# A nanobody against a YkgJ family cysteine cluster protein

Target, a YkgJ family cysteine cluster protein from Novosphingobium (possibly one domain of it): MSAAAPDLTLESRLCLACGLCCDGTLYEDAKIREDEISDVESIGLTTSRNAQGHPTFAFACHYLDGACCTRYEQWRPSVCSKFFCRVQQRARAGELTEGQALEKIAAARQLVTEVKAVLPDGMPIVEARHHFTRIAARQPDLSPIEARFAVKMFVLERFLDLEFRKADKGHLPAASTSSTPA

Starting binder, a 125-residue nanobody (VHH): QVQLVESGGGLVQAGGSLRLSCAASGRTSSIHVMGWFRQAPGKEREFVAAIYWFLGETYYADSVKGRFTISRDNAKNTVYLQMNSLKPEDTAVYYCAARELPFGGGFGEEDFDYWGQGTQVTVSS

Computed backbone of the complex, before any changes:
């Protein structure tokens, strides 16, 4: 008799159906702990620091394959297992059924598909928000294709803000070091 | 690098109307959300209304919905707050605020990067 496979948590099932953090759709980078920098670099992720000086690694993560992390069963930065988006949190709290949470994920992924169809050739989704910022400043001088992108990007980003983000300004929360001085 | 100047405040009787203006100057092309906050004596500054530069989508605090309207004039880099059916509890210093990031933030004070000096609105009973 084979041993029973470990059950995935609700949060893990949702994350593996989603992929929107790791592909850079929801966030541009992940905050990591200072004591994780060497380990993060040892698995081939490039670290940097955000405007507040906090260490990060950038999305899109090259361990993402489709919606699934190929390192799910191996060591990952602590943020990868400890961060939960708003959809995951609400499902965990019973405010959404698993089916309702999956519907929100599917809706977000459909909106991403629509944005990708009007992105400039070769531009990855992680750069779309910065592209929006650059062209929105030139309103009303947008070309028709730029205007289509801007509308679809706005719809996507508002949906993500309302349903997925914790209002942390485009960065994943990192695990607290908790030892900060007073 | 972005300066905000409010105008249009004053004294008005309850039930009356005022229109506030906020002129933005400097690197205004970097601004994607503008809004209004207010601070009554002895209270914390609170959100009133915001408008997104793109498409002009608007948001309001519950206490002002239906009475206040935020709008913008892109050519003048100016945002307006039309305040109708004013009540004495609307008495406050009104502050214009602006944010560079279009997404990823809420409407708390910490989500806005630039602030005006404020304009006094007083509503007499």
């Amino acid at each position: 008799m084979s041993a029973a496979a470990p059950d995935l948590t609700l949060e893990s099932r949702l994350c593996l159906a989603c992929g929107l953090c790791c592909d850079g759709t929801l966030y541009e980078d992940a905050k990591i702990r200072e004591d994780e920098i060497s380990d993060v670099e040892s698995i081939g992720l490039t670290t940097s620091r955000n405007a507040q000086g906090h260490p990060t690694f950038a999305f899109a993560c090259h361990y993402l394959d489709g919606a699934c992390c190929t390192r799910y069963e191996q060591w990952r930065p602590s943020v990868c297992s400890k961060f939960f988006c708003r959809v995951q949190q609400r499902a965990r709290a019973g405010e959404l059924t698993e089916g309702q949470a999956l519907e929100k994920i599917a809706a977000a992924r459909q909106l991403v598909t629509e944005v990708k169809a009007v992105l400039p050739d070769g531009m990855p989704i992680v750069e779309a928000r910065h592209h929006f910022t650059r062209i929105a400043a030139r309103q009303p001088d947008l070309s028709p294709i730029e205007a289509r992108f801007a509308v679809k990007m706005f719809v996507l980003e508002r949906f993500l803000d309302l349903e997925f983000r914790k209002a942390d300004k485009g960065h994943l929360p990192a695990a607290s070091t908790s030892s900060t001085p007073a | 690098q972005v300066q905000l100047v409010e105008s249009g405040g004053g004294l008005v009787q309850a039930g009356g109307s005022l229109r506030l203006s906020c002129a933005a100057s400097g690197r205004t092309s970097s601004i994607h959300v503008m809004g209004w906050f207010r601070q009554a004596p002895g209270k914390e500054r609170e959100f009133v209304a915001a408008i997104y530069w793109f498409l002009g989508e608007t948001y309001y605090a519950d206490s002002v919905k239906g009475r206040f309207t935020i709008s913008r004039d892109n050519a003048k880099n100016t945002v307006y707050l039309q305040m109708n059916s004013l009540k004495p509890e609307d008495t406050a210093v009104y502050y214009c605020a602006a944010r560079e990031l279009p997404f990823g933030g809420g409407f708390g004070e910490e989500d806005f990067d630039y602030w005006g000096q404020g304009t006094q609105v007083t509503v007499s009973s």

The target site had a hydrophobic patch around the helical residues Phe132, Ala150, Val151 and Phe154. Beside it lay a charged region, with Arg129, Glu157, Arg158 and Asp161 on helices and Glu28, Arg165 and Lys169 on loops. The starting nanobody met the patch with CDR2 and the ring of Phe103, and reached the charged region mainly through CDR3.

All structures and effects here were predicted, and none rests on a binding measurement. Numbering is sequential along each chain rather than following an antibody scheme. Each mutant carried one change to the nanobody and was compared with the parent, the best design up to that point.

## CDR2 and CDR1

Glu57→Ser, in CDR2, ranked about level with the parent. The glutamate had rested against target Phe154; serine kept that contact and added a hydrogen bond to target Arg158. A new hydrogen bond need not bring a net gain, since it often just replaces one made with water. Glu57 stayed.

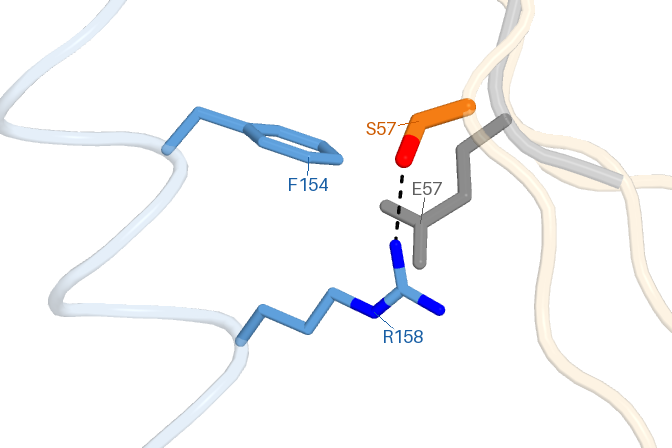
Glu57→Ser beside target Phe154 and Arg158, with the old side chain in gray, the new one in orange and target residues in blue. In every panel, a dashed line is a polar contact in that particular model; the discussion ignores those that don't recur across predictions.

Ser29→Thr, in CDR1, scored much the same as the parent. Neither side chain had a lasting contact with the target, so the added methyl group had no evident partner. The modelled pose moved without benefit, and Ser29 was retained.

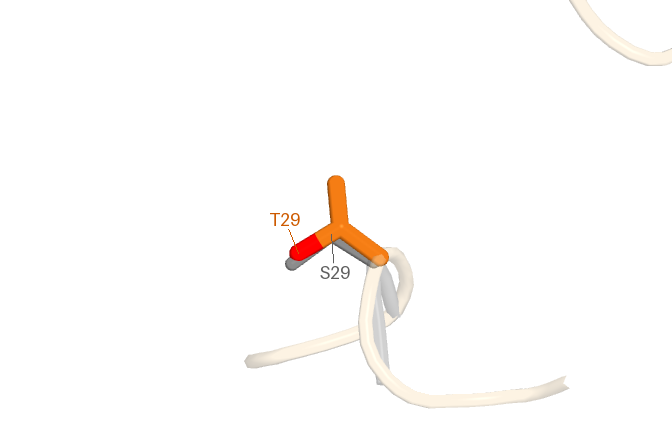
Ser29→Thr, with the old binder laid onto the new pose and no target residue near enough to draw.

Phe54→Ile, in CDR2, was predicted to weaken binding. The phenyl ring had spread across target Phe132, Gln139, Ala150, Val151 and Phe154, whereas isoleucine reached only Phe132 and Ala136. Hydrophobicity alone was apparently not enough, as the smaller, branched side chain covered less of the patch than the flat ring. The parent kept Phe54.

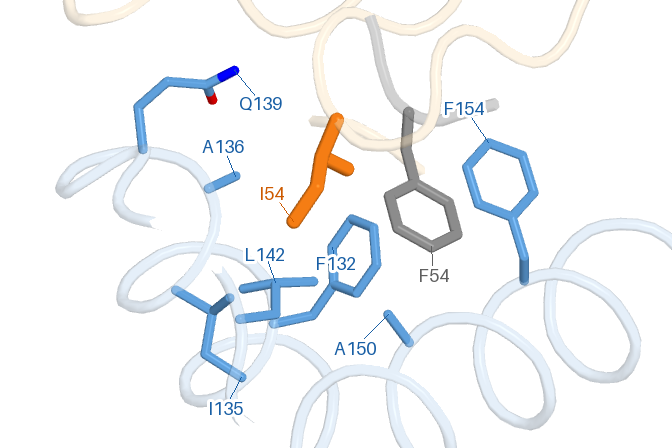
Phe54→Ile among target Phe132, Ala136, Gln139, Ala150 and Phe154.

## CDR3 residues 101 to 106

Leu101→Met made no appreciable difference to the ranking. Leucine had lain against target Lys169, while the more flexible methionine found no settled contact. That the contact could go at no clear cost suggested it contributed little. Leu101 remained.

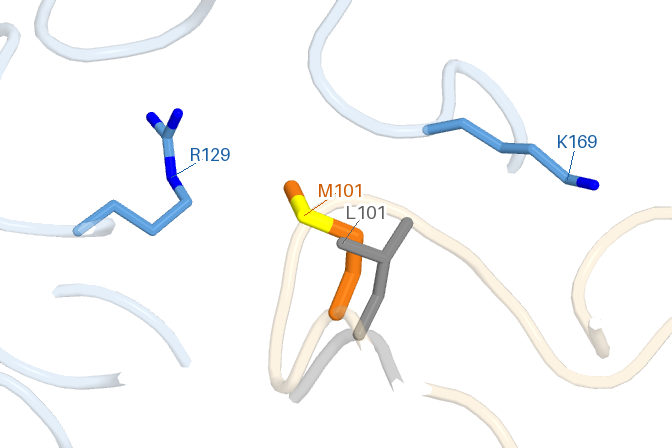
Leu101→Met near target Arg129 and Lys169.

Gly106→Asn gave a predicted gain. Glycine had only grazed target Ala167. Asparagine hydrogen-bonded to target Arg158 and to the backbone of target Asp161, and also nestled against that aspartate. An amide can both donate and accept hydrogen bonds without adding charge, which probably suited a spot between a basic and an acidic residue. This mutant became the parent.

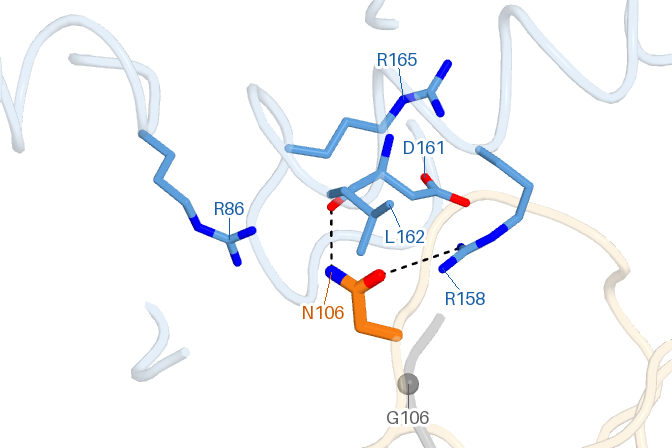
Gly106→Asn with target Arg158, Asp161, Leu162 and Arg165.

Phe103→Tyr ranked far worse than the new parent. Phenylalanine had sat among target Arg129, Phe132, Phe154 and Glu157, but the tyrosine mutant could not be placed on the target with confidence. An enclosed ring may have had no room for a hydroxyl, or no partner for it, though without a reliable pose this remained conjecture. The change was dropped.

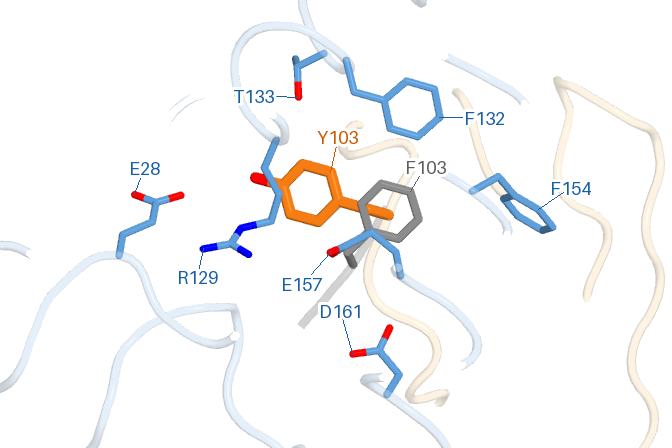
Phe103→Tyr with target Arg129, Phe132, Phe154 and Glu157.

Phe103→Val was inferior by the score. Valine touched the same target residues as phenylalanine, while elsewhere a hydrogen bond from binder Tyr52 to target Arg158 disappeared. The smaller side chain presumably filled the space less completely. Taken with the tyrosine result, this pointed to a close fit around an unsubstituted ring, and Phe103 stayed.

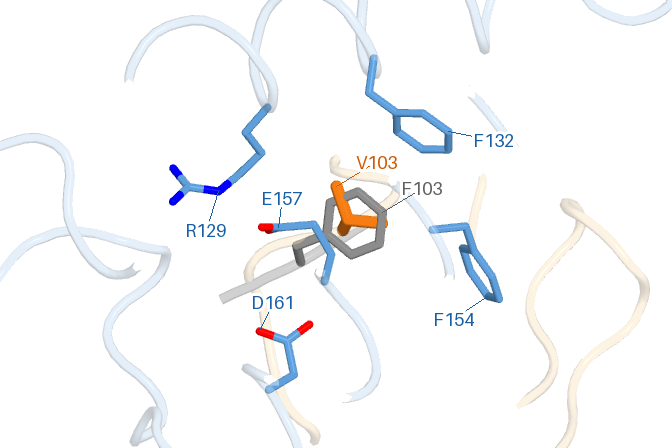
Phe103→Val among target Arg129, Phe132, Phe154, Glu157 and Asp161.

## CDR1 residue 32

His32→Asn scored neither above nor below the parent to any clear degree. Histidine made no persistent contact with the target, and neither did asparagine. As at position 29, exchanging polar side chains off the binding surface had little predicted effect. His32 was kept.

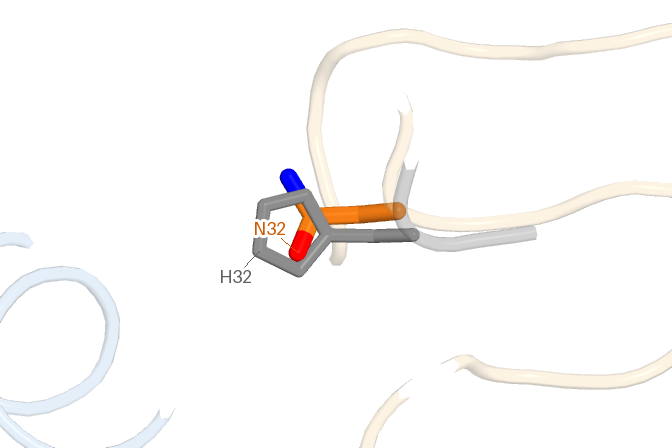
His32→Asn, with no target residue within drawing distance.

## CDR3 residues 104 and 105

Gly104→Asn brought a predicted loss. The glycine backbone had hydrogen-bonded to target Asp161 and to the backbone of target Lys169. Asparagine preserved the bond to Asp161 but merely leaned on Lys169, while neighbouring binder Gly105 gained a backbone bond to Asp161. The short amide seemed to offer too little in return for the lost backbone pairing, and it was not adopted.

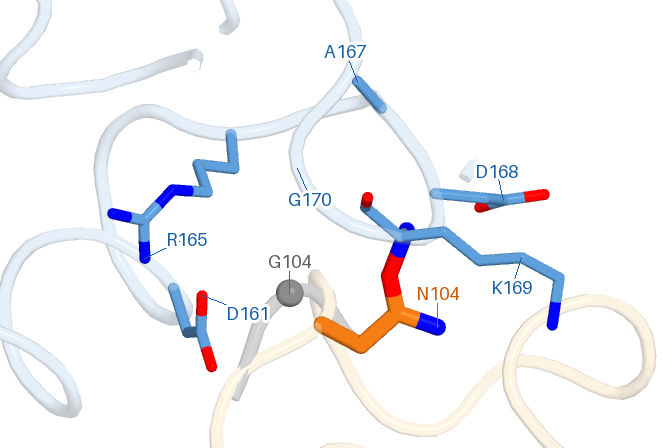
Gly104→Asn near target Asp161, Arg165, Lys169 and Gly170.

Gly104→Lys scored below the parent. Both of glycine's backbone bonds vanished, the pose shifted, and lysine made no stable contact with the target. A flexible, positively charged side chain was plausibly a poor match for a region containing target Arg165 and Lys169. The parent was unchanged.

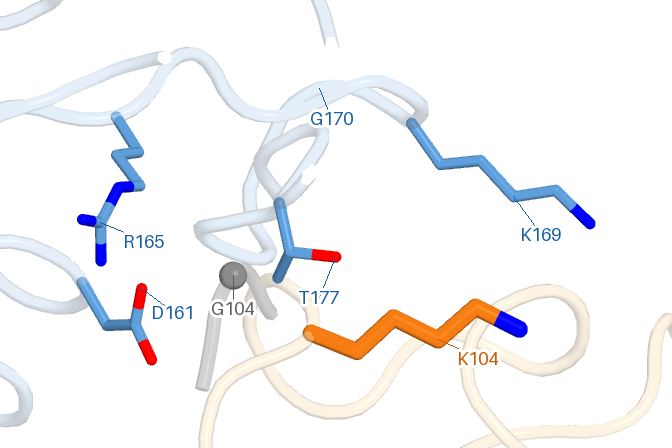
Gly104→Lys near target Asp161, Arg165, Lys169 and Gly170.

Gly105→Ala ranked worse. Glycine had only brushed target Arg158 and Asp161, whereas alanine pressed against Asp161 and Arg165, and the nanobody moved. In the binder, Leu55 gained contact with target Phe154, Glu57 formed a salt bridge with target Arg158, and Asn106 touched target Ala167 but lost its hydrogen bond to Arg158. Even a methyl group appeared to disturb the loop at a cost the new contacts did not repay, so Gly105 stayed.

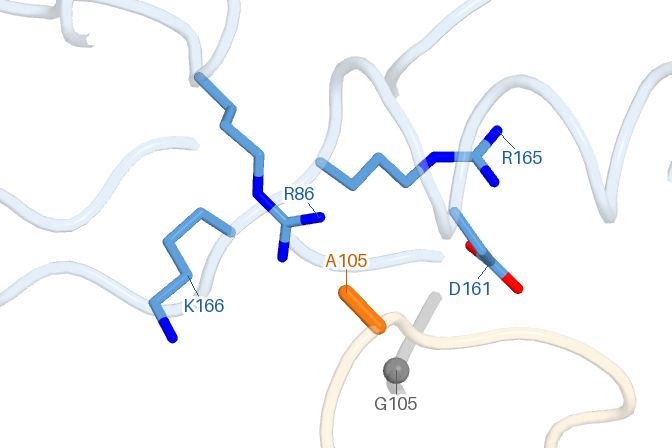
Gly105→Ala beside target Asp161 and Arg165.

Gly104→Tyr was predicted to strengthen binding. Tyrosine gave up glycine's backbone pairing with target Lys169 but kept the backbone bond to Asp161. It packed against target Arg129, Arg165, Lys169 and Gly170, and hydrogen-bonded to Glu28 and Arg129. A neutral ring can lie along arginine and lysine side chains while its hydroxyl reaches polar partners, which probably supplied what asparagine and lysine had not.

The rest of the interface adjusted too. Binder Phe54 traded target Val151 and Phe154 for Ala136 and Leu142, binder Phe103 left target Phe154, and the backbone of binder Gly105 bonded to target Arg158. The design with Tyr104 and Asn106 became the parent.

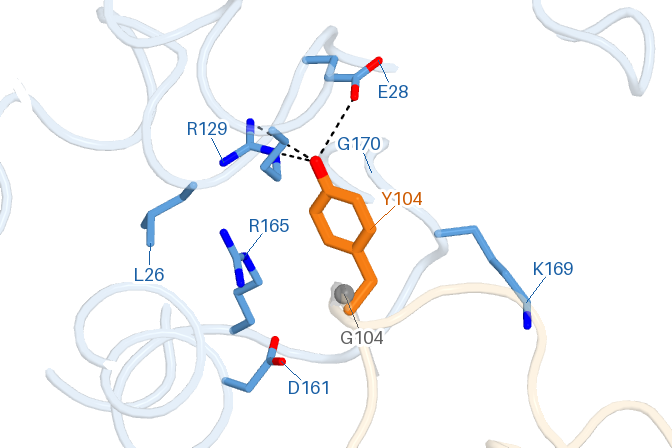
Gly104→Tyr among target Glu28, Arg129, Asp161, Arg165, Lys169 and Gly170.

## CDR2 at the hydrophobic patch

Phe54→Tyr produced a large predicted loss. In the parent, the ring lay among target Phe132, Ala136, Gln139, Leu142 and Ala150; with tyrosine, no dependable binding arrangement emerged. Burying a hydroxyl in these mostly nonpolar surroundings may have been costly, although the model could not establish why. With isoleucine also inferior, Phe54 was retained.

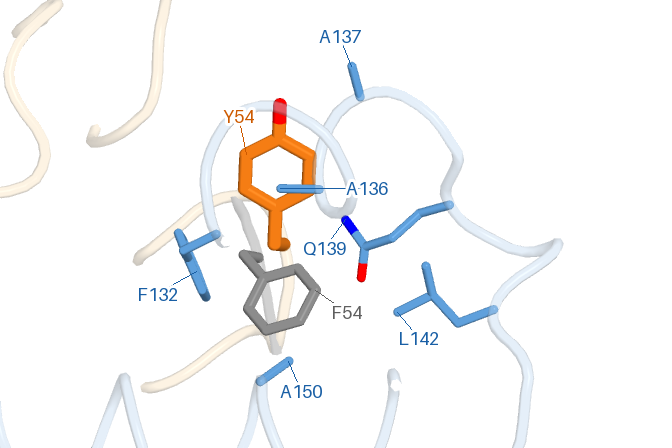
Phe54→Tyr, laid onto the parent's pose, with target Phe132, Ala136, Gln139, Leu142 and Ala150.

Leu55→Trp ranked on a par with the parent. Leucine had contacted only target Phe154, while tryptophan also covered Phe132 and Ala150 and hydrogen-bonded to the Ala150 backbone. Elsewhere, binder Phe103 gained target Met153, binder Leu101 lost target Lys169, and binder Gly105 switched its backbone bond from target Arg158 to Asp161. The wider coverage may have been offset by these rearrangements. Leu55 stayed.

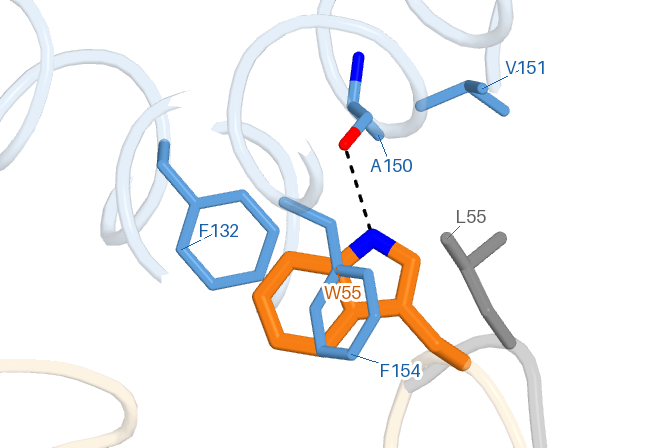
Leu55→Trp against target Phe132, Ala150, Val151 and Phe154.

## CDR3 at the charged region

Gly105→Phe scored far below the parent. Glycine's backbone bond to target Arg158 gave way to one with Asp161, and the new ring lay against target Phe154, Glu157, Arg158 and Asp161. The pose shifted: binder Phe103 picked up target Met153 and Phe154, but binder Phe54 lost target Ala136 and Leu142, and binder Leu101 lost target Lys169. As with alanine, a side chain here seemed to make its contacts by displacing the nanobody. Gly105 was kept.

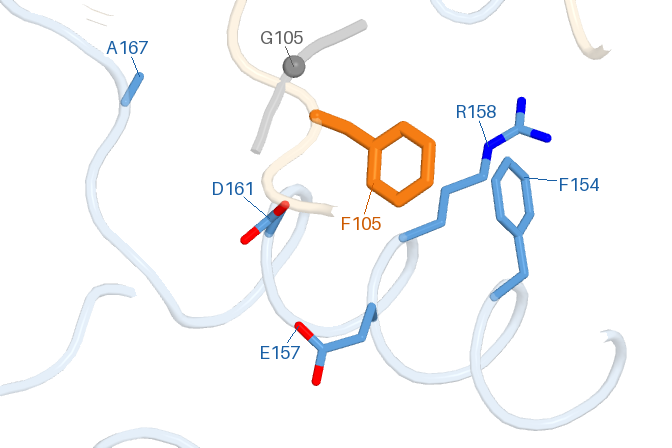
Gly105→Phe with target Phe154, Glu157, Arg158 and Asp161.

Tyr104→Arg was predicted to weaken binding greatly. Only the backbone bond to target Asp161 survived; tyrosine's packing and its hydrogen bonds to target Glu28 and Arg129 were gone. As the pose moved, binder Phe54 slid from target Ala136 and Leu142 back to Val151 and Phe154, binder Tyr59 met target Arg158, and binder Leu101 left target Lys169. Together with the lysine mutant, this suggested that positive charge was unwelcome among the target's Arg129, Arg165 and Lys169. Tyr104 remained.

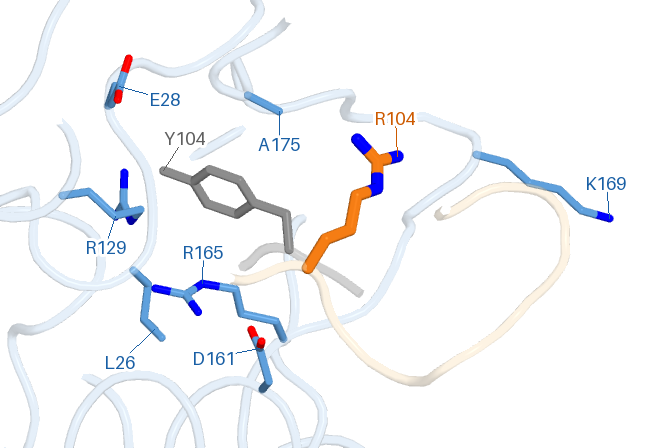
Tyr104→Arg near target Glu28, Arg129, Asp161, Arg165 and Lys169.

Phe107→Gln was far inferior by the score. Both side chains made only glancing contact with target Arg158, so the local contacts did not explain the result. The pose changed, with binder Phe54 returning from target Ala136 and Leu142 to Val151 and Phe154, binder Leu101 losing target Lys169, and binder Tyr59 hydrogen-bonding to Arg158. Phenylalanine may have supported the shape of CDR3 from within the nanobody. It was left in place.

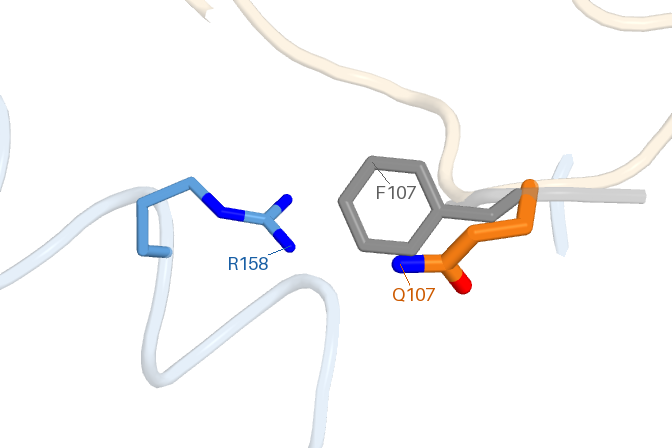
Phe107→Gln beside target Arg158.

## The resulting design

The best design overall carried Gly106→Asn and Gly104→Tyr: QVQLVESGGGLVQAGGSLRLSCAASGRTSSIHVMGWFRQAPGKEREFVAAIYWFLGETYYADSVKGRFTISRDNAKNTVYLQMNSLKPEDTAVYYCAARELPFYGNFGEEDFDYWGQGTQVTVSS

It ranked far better than the starting nanobody, and its interface was predicted with moderate confidence. Besides the contacts of the new side chains, the model included a hydrogen bond from binder Tyr52 to target Arg158 and a salt bridge from binder Asp113 to target Lys169.

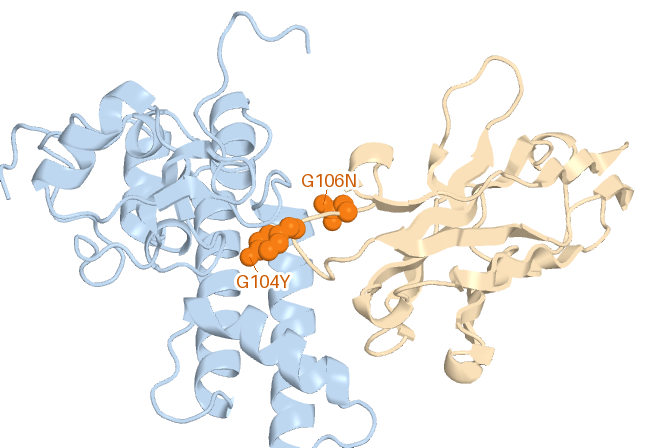
The whole complex, with the target in pale blue, the binder in pale orange and the side chains from Gly104→Tyr and Gly106→Asn as orange spheres.

## What this target wants from a binder

The predictions favor phenylalanine at binder positions 54 and 103, both against target Phe132, with the first extending over the hydrophobic patch and the second toward Arg129 and Glu157. Smaller aliphatic side chains ranked worse at both, and an added hydroxyl far worse.

At the charged region, they favor neutral side chains that can hydrogen-bond. Tyrosine at binder position 104 lay along the target's basic residues and reached Glu28 and Arg129, while asparagine at 106 linked target Arg158 to the backbone of Asp161. Between them, position 105 did best as glycine, and Phe107 was worth keeping despite its slight contact. The changes tried at binder positions 29, 32, 55, 57 and 101 made little difference.

The predictions argue against positive charge or a short amide at 104, a side chain at 105, and replacing the ring at 107 with a polar group. They also caution against adding contacts for their own sake, particularly where doing so displaces those that already hold the nanobody in position.